Biochemist: A helix-borne phenylalanine stands out in the largely nonpolar site on our target, 17-beta-hydroxysteroid dehydrogenase 14. Our binder is a 67-residue miniprotein.

Target: MTSLRYEEKVALITGGSRGIGKGCVDVFVENGAKVVFCSNDDTEGQDMERNLNSRGSGKALFIYGDVTQESDIKNIVEKTVEKFGRIDCLINNAGTHPLSHTIDEFSAEDFRKLLDLNLINYFLFSMYSLPHLRKTDGNIINISSLVNQLGQEQAVTYVATKGAITSMTKALAIDEAKYNVRVNS

Starting binder: SEEEKQARLRFLYELLAGLKEEYADLMAELRQLEPDSPRAREIRAEAEFVWRQIEATPIEIVRVMIQ

The predicted pose of the binder on its target:
């Protein structure tokens, strides 16, 4: 018996209107999924939703949200469950790569803002999604750079945020294994 | 099979790491060149190609993961 891999399953993808996130949305729709994706670009998101829903496989729902606002994150997860009744996969991808910088060119305030944009939203989306993922033996996939000793020149703050995602992924994978929830990067 | 899936994932993660190293090497060479030299243009073109593969590989990893 064969079927689309994600038929009747639900994926939530952050930062899904461009780049890697958009590619992930395409993959899930191709596999029959009901996909919720979010970004802070309402025009691009609505256009993408319309295009995806014209293809005849899967279903897409765009929700506008600012991932630095916890209330937006909570709302996106709530609307996902309200619309589709479950979550089977969370893809954390939202974030930004700042312009090249040395450590002397970045204030602590700028770094805190980057943490909100690149790291804290991964935690919050995971926190709000996990009660639902545990019910479906689902998974979390955290999109991150490989952070080994090399990093990237003039990107000390960005590399730090991506390293933190890697460490959080490993720790959460250990804690959530007892619920049959997989956490990967 | 699960073994084939894990072997494919291992291959893709190794490929991604290699692509990132290649990109870093290209960028290091580019910094030592005159910005408009013929060699700098060749390096930028090669780096762009490698970068597109770096962007595509995580998507393929996700595709394999959800199989």
């Amino acid at each position: 018996m064969t079927s689309l891999r994600y038929e009747e399953k639900v994926a939530l993808i952050t930062g899904g209107s461009r780049g890697i996130g958009k590619g992930c949305v395409d993959v899930f729709v191709e596999n029959g999924a009901k996909v919720v994706f979010c970004s802070n670009d309402d025009t691009e998101g609505q256009d993408m939703e319309r295009n995806l829903n014209s293809r005849g496989s899967g279903k897409a729902l765009f929700i506008y949200g600012d991932v630095t606002q916890e209330s937006d994150i909570k709302n996106i997860v709530e609307k996902t469950v309200e619309k589709f009744g479950r979550i089977d996969c969370l893809i954390n991808n939202a974030g930004t790569h700042p312009l090249s910088h040395t450590i002397d060119e970045f204030s602590a305030e700028d770094f805190r803002k980057l943490l909100d944009l690149n790291l804290i939203n991964y935690f919050l989306f995971s926190m709000y999604s996990l009660p639902h993922l545990r019910k479906t033996d689902g998974n979390i996939i955290n999109i991150s750079s490989l952070v080994n000793q090399l990093g990237q020149e003039q990107a000390v703050t960005y590399v730090a945020t991506k390293g933190a995602i890697t460490s959080m992924t490993k720790a959460l994978a250990i804690d959530e294994a007892k619920y049959n929830v997989r956490v990967n990067s | 099979s699960e073994e084939e899936k894990q072997a494919r994932l291992r291959f893709l993660y190794e490929l991604l790491a290699g692509l990132k190293e290649e990109y870093a090497d290209l960028m290091a060479e580019l910094r030592q060149l005159e910005p408009d030299s013929p060699r700098a243009r060749e390096i930028r073109a090669e780096a762009e190609f490698v970068w597109r593969q770096i962007e595509a590989t995580p998507i393929e990893i996700v595709r394999v993961m959800i199989q």

Structural biologist: That is target F28, beside binder V62 and I66 on the second helix, while the first helix reaches target L146 and S185. All structures and binding effects here are computed, with no experimental test.

Biochemist: The first round is L15→M/K20→E/M27→Q, all in the first helix. Only K20 has a steady partner, target L146. Does this improve binding?

Structural biologist: No, predicted binding is neither better nor worse, so the baseline stands. E20 hydrogen-bonds to target S145 and the L146 backbone, while M15 and Q27 find no partner. The added bonds bring no evident advantage in this combination.

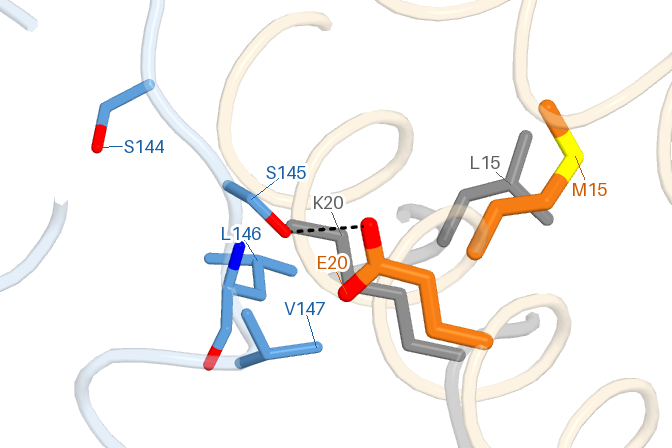
K20→E and L15→M near target S145 and L146, with old side chains gray, new ones orange and target residues blue. Throughout, dashed lines are the polar contacts of just the one model drawn; a bond that most other predictions lack is treated as absent in the text.

Biochemist: Say we make A17→E/R31→A/P58→A/V62→L. A17 is free, R31 grazes target E153, P58 rests on target I20, and V62 on target C24 and F28. Gain, loss or no real change?

Structural biologist: No real change is predicted. L62 adds target V27, but A58 only skims I20, and the binder shifts, losing its Y13 hydrogen bond. These differences may cancel.

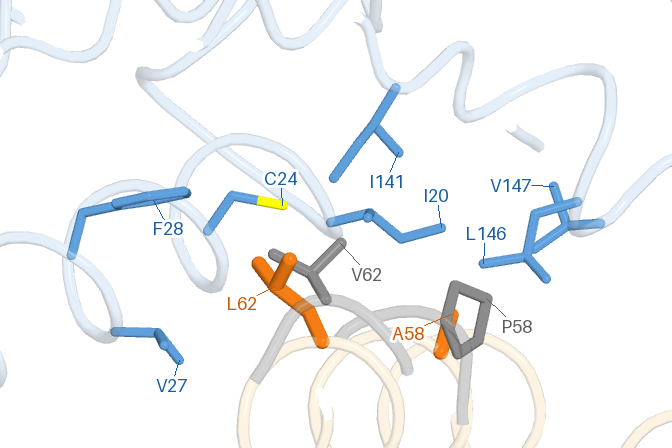
V62→L and P58→A with target I20, C24, V27 and F28.

Biochemist: Y13 bonds to the target's S185 backbone. With K20, M27 and P58 as before, does Y13→R/K20→E/M27→L/P58→S undermine the baseline?

Structural biologist: No, it builds on it in the models and becomes the new baseline. E20 bonds to the target's L146 backbone, and S58 still meets target I20. R13 and L27 merely brush the target, while binder E55 gains target I20 and binder I66 bonds to the R5 backbone. The first round also had E20, so it cannot simply take the credit.

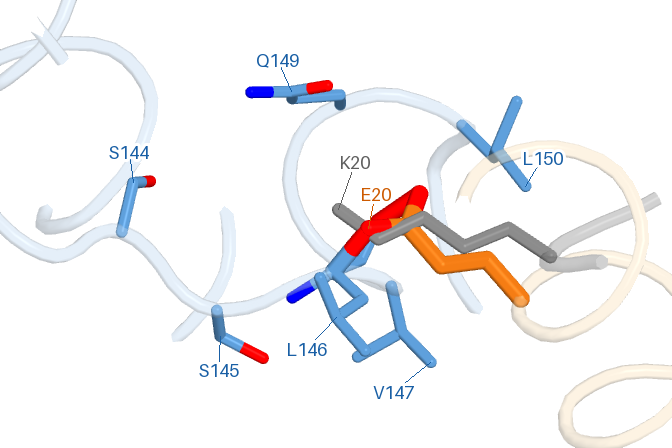
K20→E beside target S144 through V147.

Biochemist: In the first helix, E21 and A24 have no steady contact, and L27 grazes target Q152. Which way does E21→Q/A24→M/L27→K shift affinity?

Structural biologist: Neither way; predicted affinity holds. M24 reaches target V147 and L150, but Q21 and K27 engage nothing, and binder I66 leaves target V27. Extra nonpolar contact need not pay.

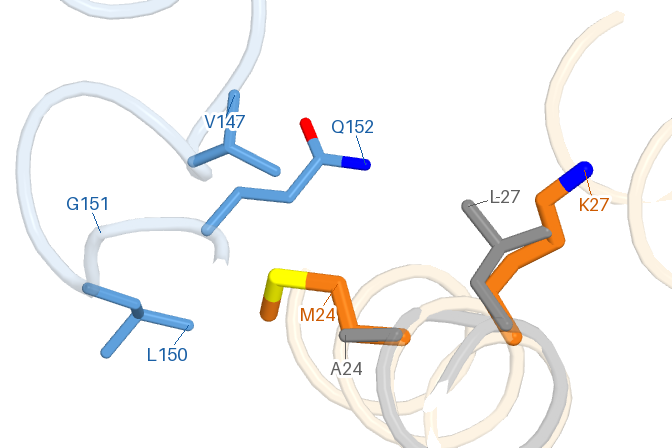
A24→M and L27→K near target V147, L150 and Q152.

Biochemist: Near the second helix's end, R63 lies against target V27 and forms a salt bridge with E30. I66 nestles among target Y6, V27 and F28. Is R63→H/I66→L an improvement?

Structural biologist: No, a large predicted regression. No reliable binding position emerges, so contacts cannot explain it. Leucine branches differently from isoleucine and might fit poorly, but histidine could also be responsible.

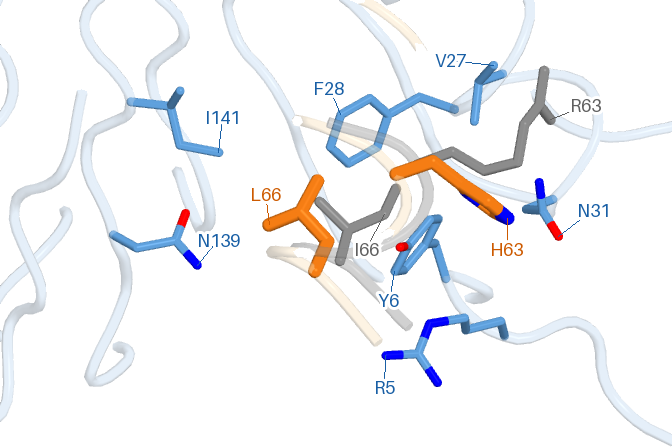
I66→L and R63→H with target Y6, V27 and F28.

Biochemist: Suppose we make E20→L/I66→V/Q67→R. E20 holds target L146, I66 its aromatic patch, and terminal Q67 bonds through backbone to target R5. Gain, loss or neither?

Structural biologist: A predicted loss. L20 touches L146 but cannot hydrogen-bond through its side chain, and the shorter V66 misses target V27. R67 keeps the backbone bond. Either of the first two replacements could be costly.

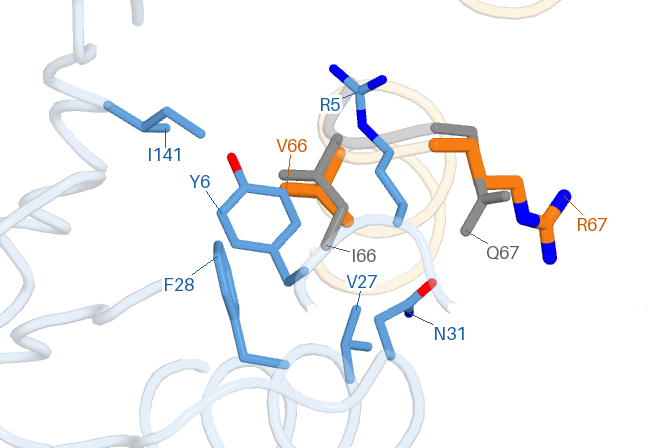
I66→V and Q67→R near target R5, Y6 and F28.

Biochemist: Binder I59 covers target I20 and G23. With E20 and I66 still at target L146 and F28, does E20→R/I59→V/I66→L undermine the baseline?

Structural biologist: Yes, severely, by prediction. V59 keeps both partners, but R20 only skims the target's S144–V147 stretch. L66 reaches target I141 while losing V27 and the R5 bond. I suspect positions 20 and 66.

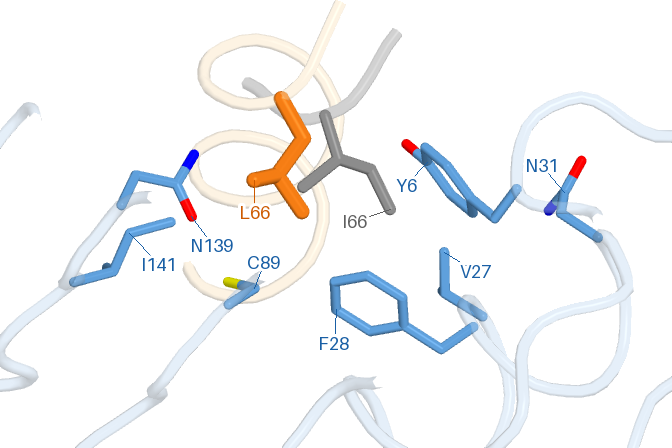
I66→L among target Y6, F28 and I141.

Biochemist: Y23 is free, M65 rests on target I141 and N184, and I66 is beside target F28. Where does Y23→W/M65→W/I66→L send affinity?

Structural biologist: Downward; affinity is expected to drop. W23 grazes target V147 and L150, and W65 keeps I141 but trades N184 for C89 and N139. L66 retains its packing without the R5 bond. Bulk at 65 or altered branching at 66 may unsettle this end.

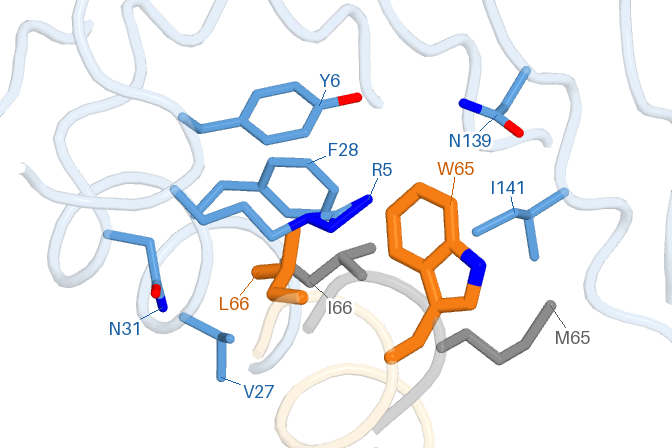
I66→L and M65→W near target F28, N139 and I141.

Biochemist: E20→D/I54→D/R63→A alters the partners of target L146 and E30, plus the uninvolved I54. Does binding improve?

Structural biologist: No, it is modelled as about equal. D20 only brushes target S145 through V147, D54 is free, and A63 retains V27 without the salt bridge. That bridge looks dispensable here, and a shorter acid at 20 seems tolerable even without the hydrogen bond.

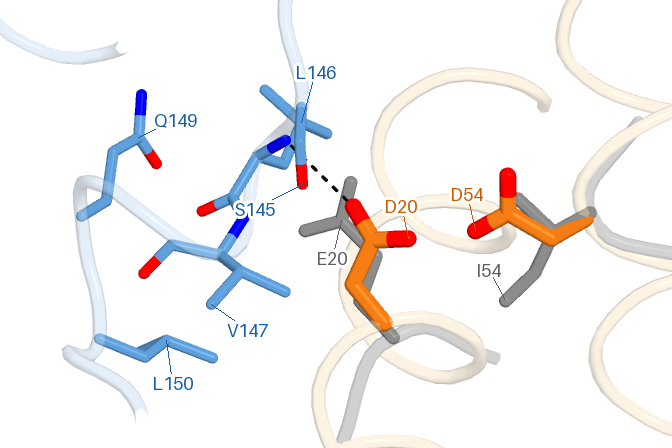
E20→D and I54→D near target S145, L146 and V147.

Biochemist: Say we make R63→Q/I66→A, at the bridge to target E30 and the patch around target F28. Gain, loss or no change?

Structural biologist: Loss, the models say. Q63 keeps target V27, but A66 retains only F28. Since the previous round tolerates losing the bridge, the smaller side chain at 66 is the likelier cause.

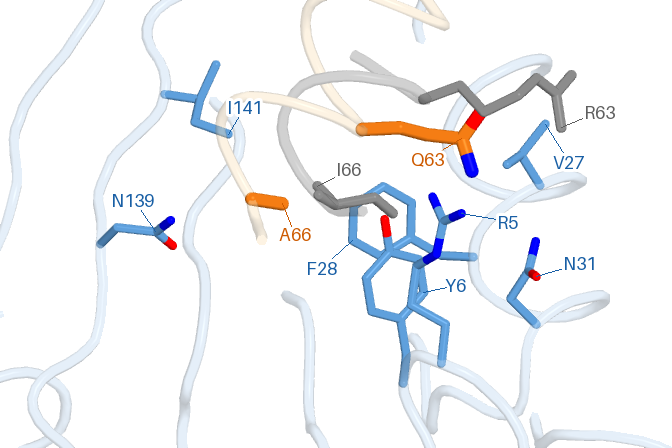
I66→A and R63→Q with target Y6, V27 and F28.

Biochemist: L27 grazes target Q152, R31 lies against target E153, and I59 covers target I20 and G23. Does L27→Q/R31→Y/I59→V undermine the baseline?

Structural biologist: No, it is predicted to build on it, and all three carry forward. V59 keeps its partners, Y31 brushes target Q154, and Q27 has no steady contact. Binder E20 adds a hydrogen bond to target S145. Better seating of the first helix is plausible, but these contacts single out no replacement.

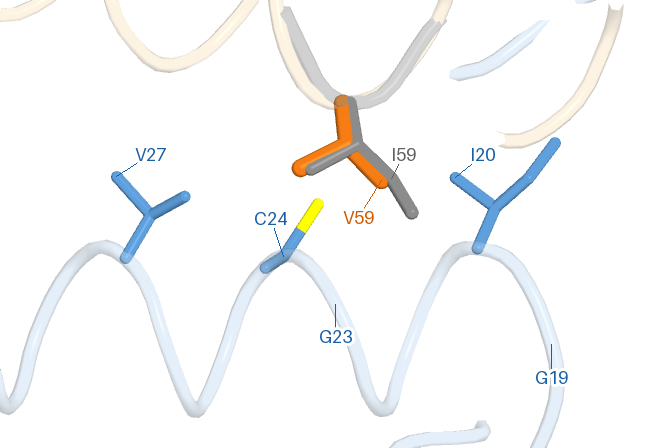
I59→V beside target I20 and G23.

Biochemist: K5 is free, E55 and S58 touch target I20, and I66 meets target Y6, V27, F28 and N31. Which way does K5→Y/E55→K/S58→W/I66→Y move affinity?

Structural biologist: Sharply downward, by prediction. W58 spreads onto target I143, S144 and S185, and K55 adds G19, but Y66 leaves V27 and N31 for C89 and N139. Binder V59 loses target I20, and the salt bridge goes. The large rings may displace the helix.

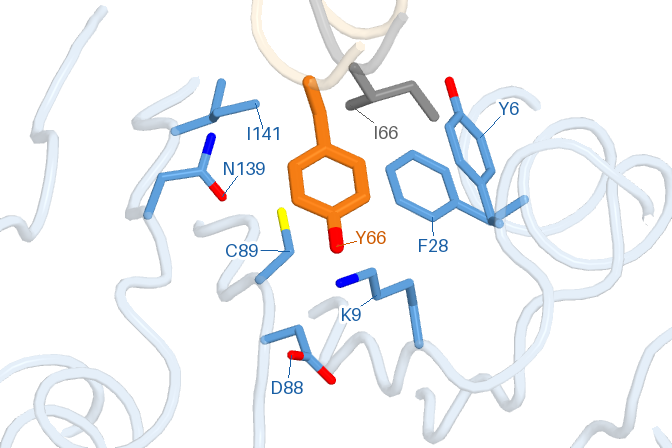
I66→Y with target Y6, F28, C89 and N139.

Biochemist: E20 bonds to target S145 and L146, W51 is free, M65 covers target I141 and N184, and I66 adjoins target F28. Is E20→Y/W51→H/M65→L/I66→R an improvement?

Structural biologist: No, a major computed regression, with no trustworthy placement and thus no contacts to interpret. A charge in the nonpolar patch at 66 is one plausible cost, and losing the acid at 20 another.

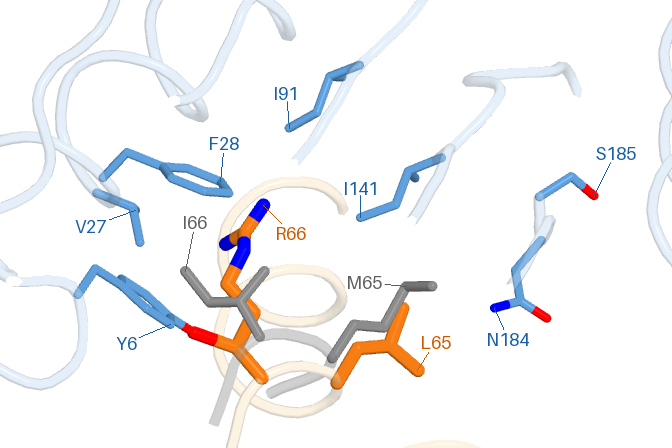
I66→R and M65→L near target F28, I141 and N184.

Biochemist: Consider E20→F/A24→V/I54→Y/Q67→H. E20 has those same bonds, A24 and I54 are free, and Q67 skims target R5. Gain, loss or neither?

Structural biologist: An expected loss. F20 lies against target L146, V147 and L150, V24 stays free, Y54 grazes the target, and H67 bonds to R5 through backbone. Nonpolar contact apparently fails to make up for the glutamate's hydrogen bonds.

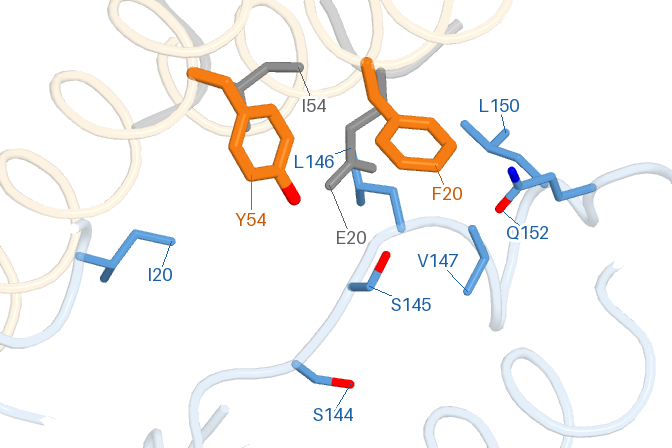
E20→F and I54→Y near target S145, L146, V147 and L150.

Biochemist: P35 sits in the binder's loop without a partner, and S58 touches target I20. Does P35→D/S58→H undermine the baseline?

Structural biologist: No, it improves on it in the models and takes its place. H58 contacts target I20 and I143 and hydrogen-bonds to the S144 backbone, while binder L16 gains target L146. A compact ring that both packs and bonds probably suits this spot. D35 touches nothing, though an indirect contribution remains possible.

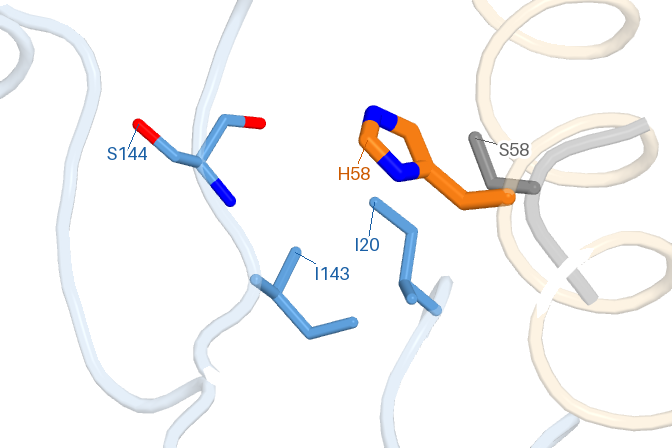
S58→H with target I20, I143 and S144.

Biochemist: Now E20 bonds to target S145 and the L146 and V147 backbone. Q27 grazes target S100 and Q152, while Y31 meets target S100, T102 and Q154 and bonds to E105. M65 still covers target I141 and N184. Where does E20→K/Q27→M/Y31→R/M65→Y send affinity?

Structural biologist: Steeply down, as modelled. Y65 keeps its partners, but K20 loses the hydrogen bonds, M27 is free and R31 just skims target E153. Binder A24 and A28 also disengage, suggesting the first helix loses its hold. Lysine cannot accept hydrogen bonds as glutamate does.

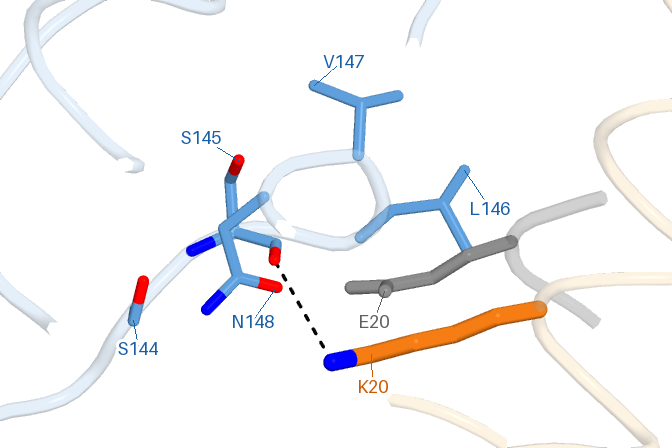
E20→K beside target S145, L146 and V147.

Biochemist: Y31 and H58 have the contacts just described. E55 rests on target G19 and I20, and V59 on target I20 and G23. Does Y31→Q/E55→W/H58→N/V59→R improve binding?

Structural biologist: No, a large predicted regression, and no dependable complex shows why. Arginine may crowd the close approach to target G23, and both rings at 31 and 58 are gone.

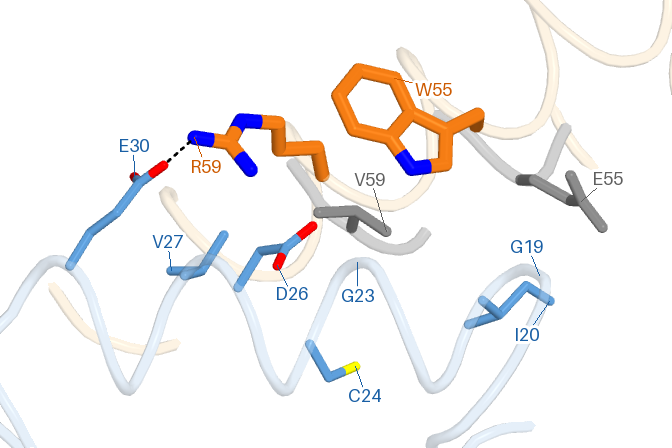
V59→R and E55→W near target G19, I20 and G23.

Biochemist: Which design comes out best overall?

Structural biologist: The one made with P35→D/S58→H. Its modelled interface is confident, and it is predicted to bind far better than the start, from which it differs by Y13→R/K20→E/M27→Q/R31→Y/P35→D/P58→H/I59→V.

Final binder: SEEEKQARLRFLRELLAGLEEEYADLQAELYQLEDDSPRAREIRAEAEFVWRQIEATHVEIVRVMIQ

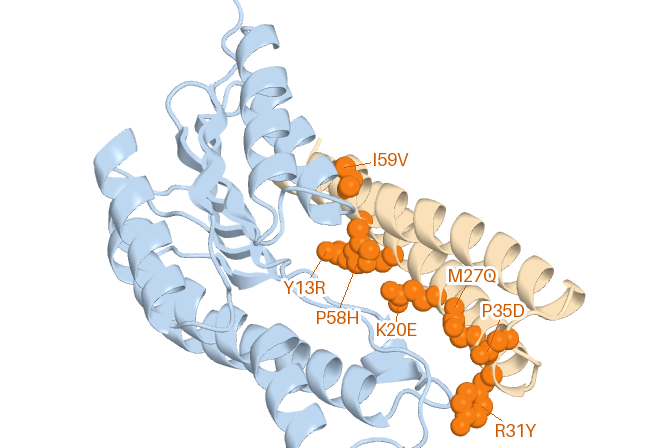
The final complex, target pale blue and binder pale orange, with side chains that differ from the start as orange spheres.

Biochemist: What does this target want from a binder?

Structural biologist: Replacements came in groups, so each preference is an inference. On the second helix, the predictions favor isoleucine at 66 against target Y6 and F28; every variant replacing it fares worse. They favor nonpolar V62 and M65 near target I141, a compact branched residue at 59 over target G23, and histidine at 58 for packing and a backbone bond. R63's salt bridge appears optional.

On the first helix, they favor an acid at 20, with glutamate bonding to target S145 and the adjoining backbone, and tyrosine at 31 reaching target E105. They disfavor swapping that acid for a basic or nonpolar residue, crowding 59 or 65, and changing the size, branching or charge at 66.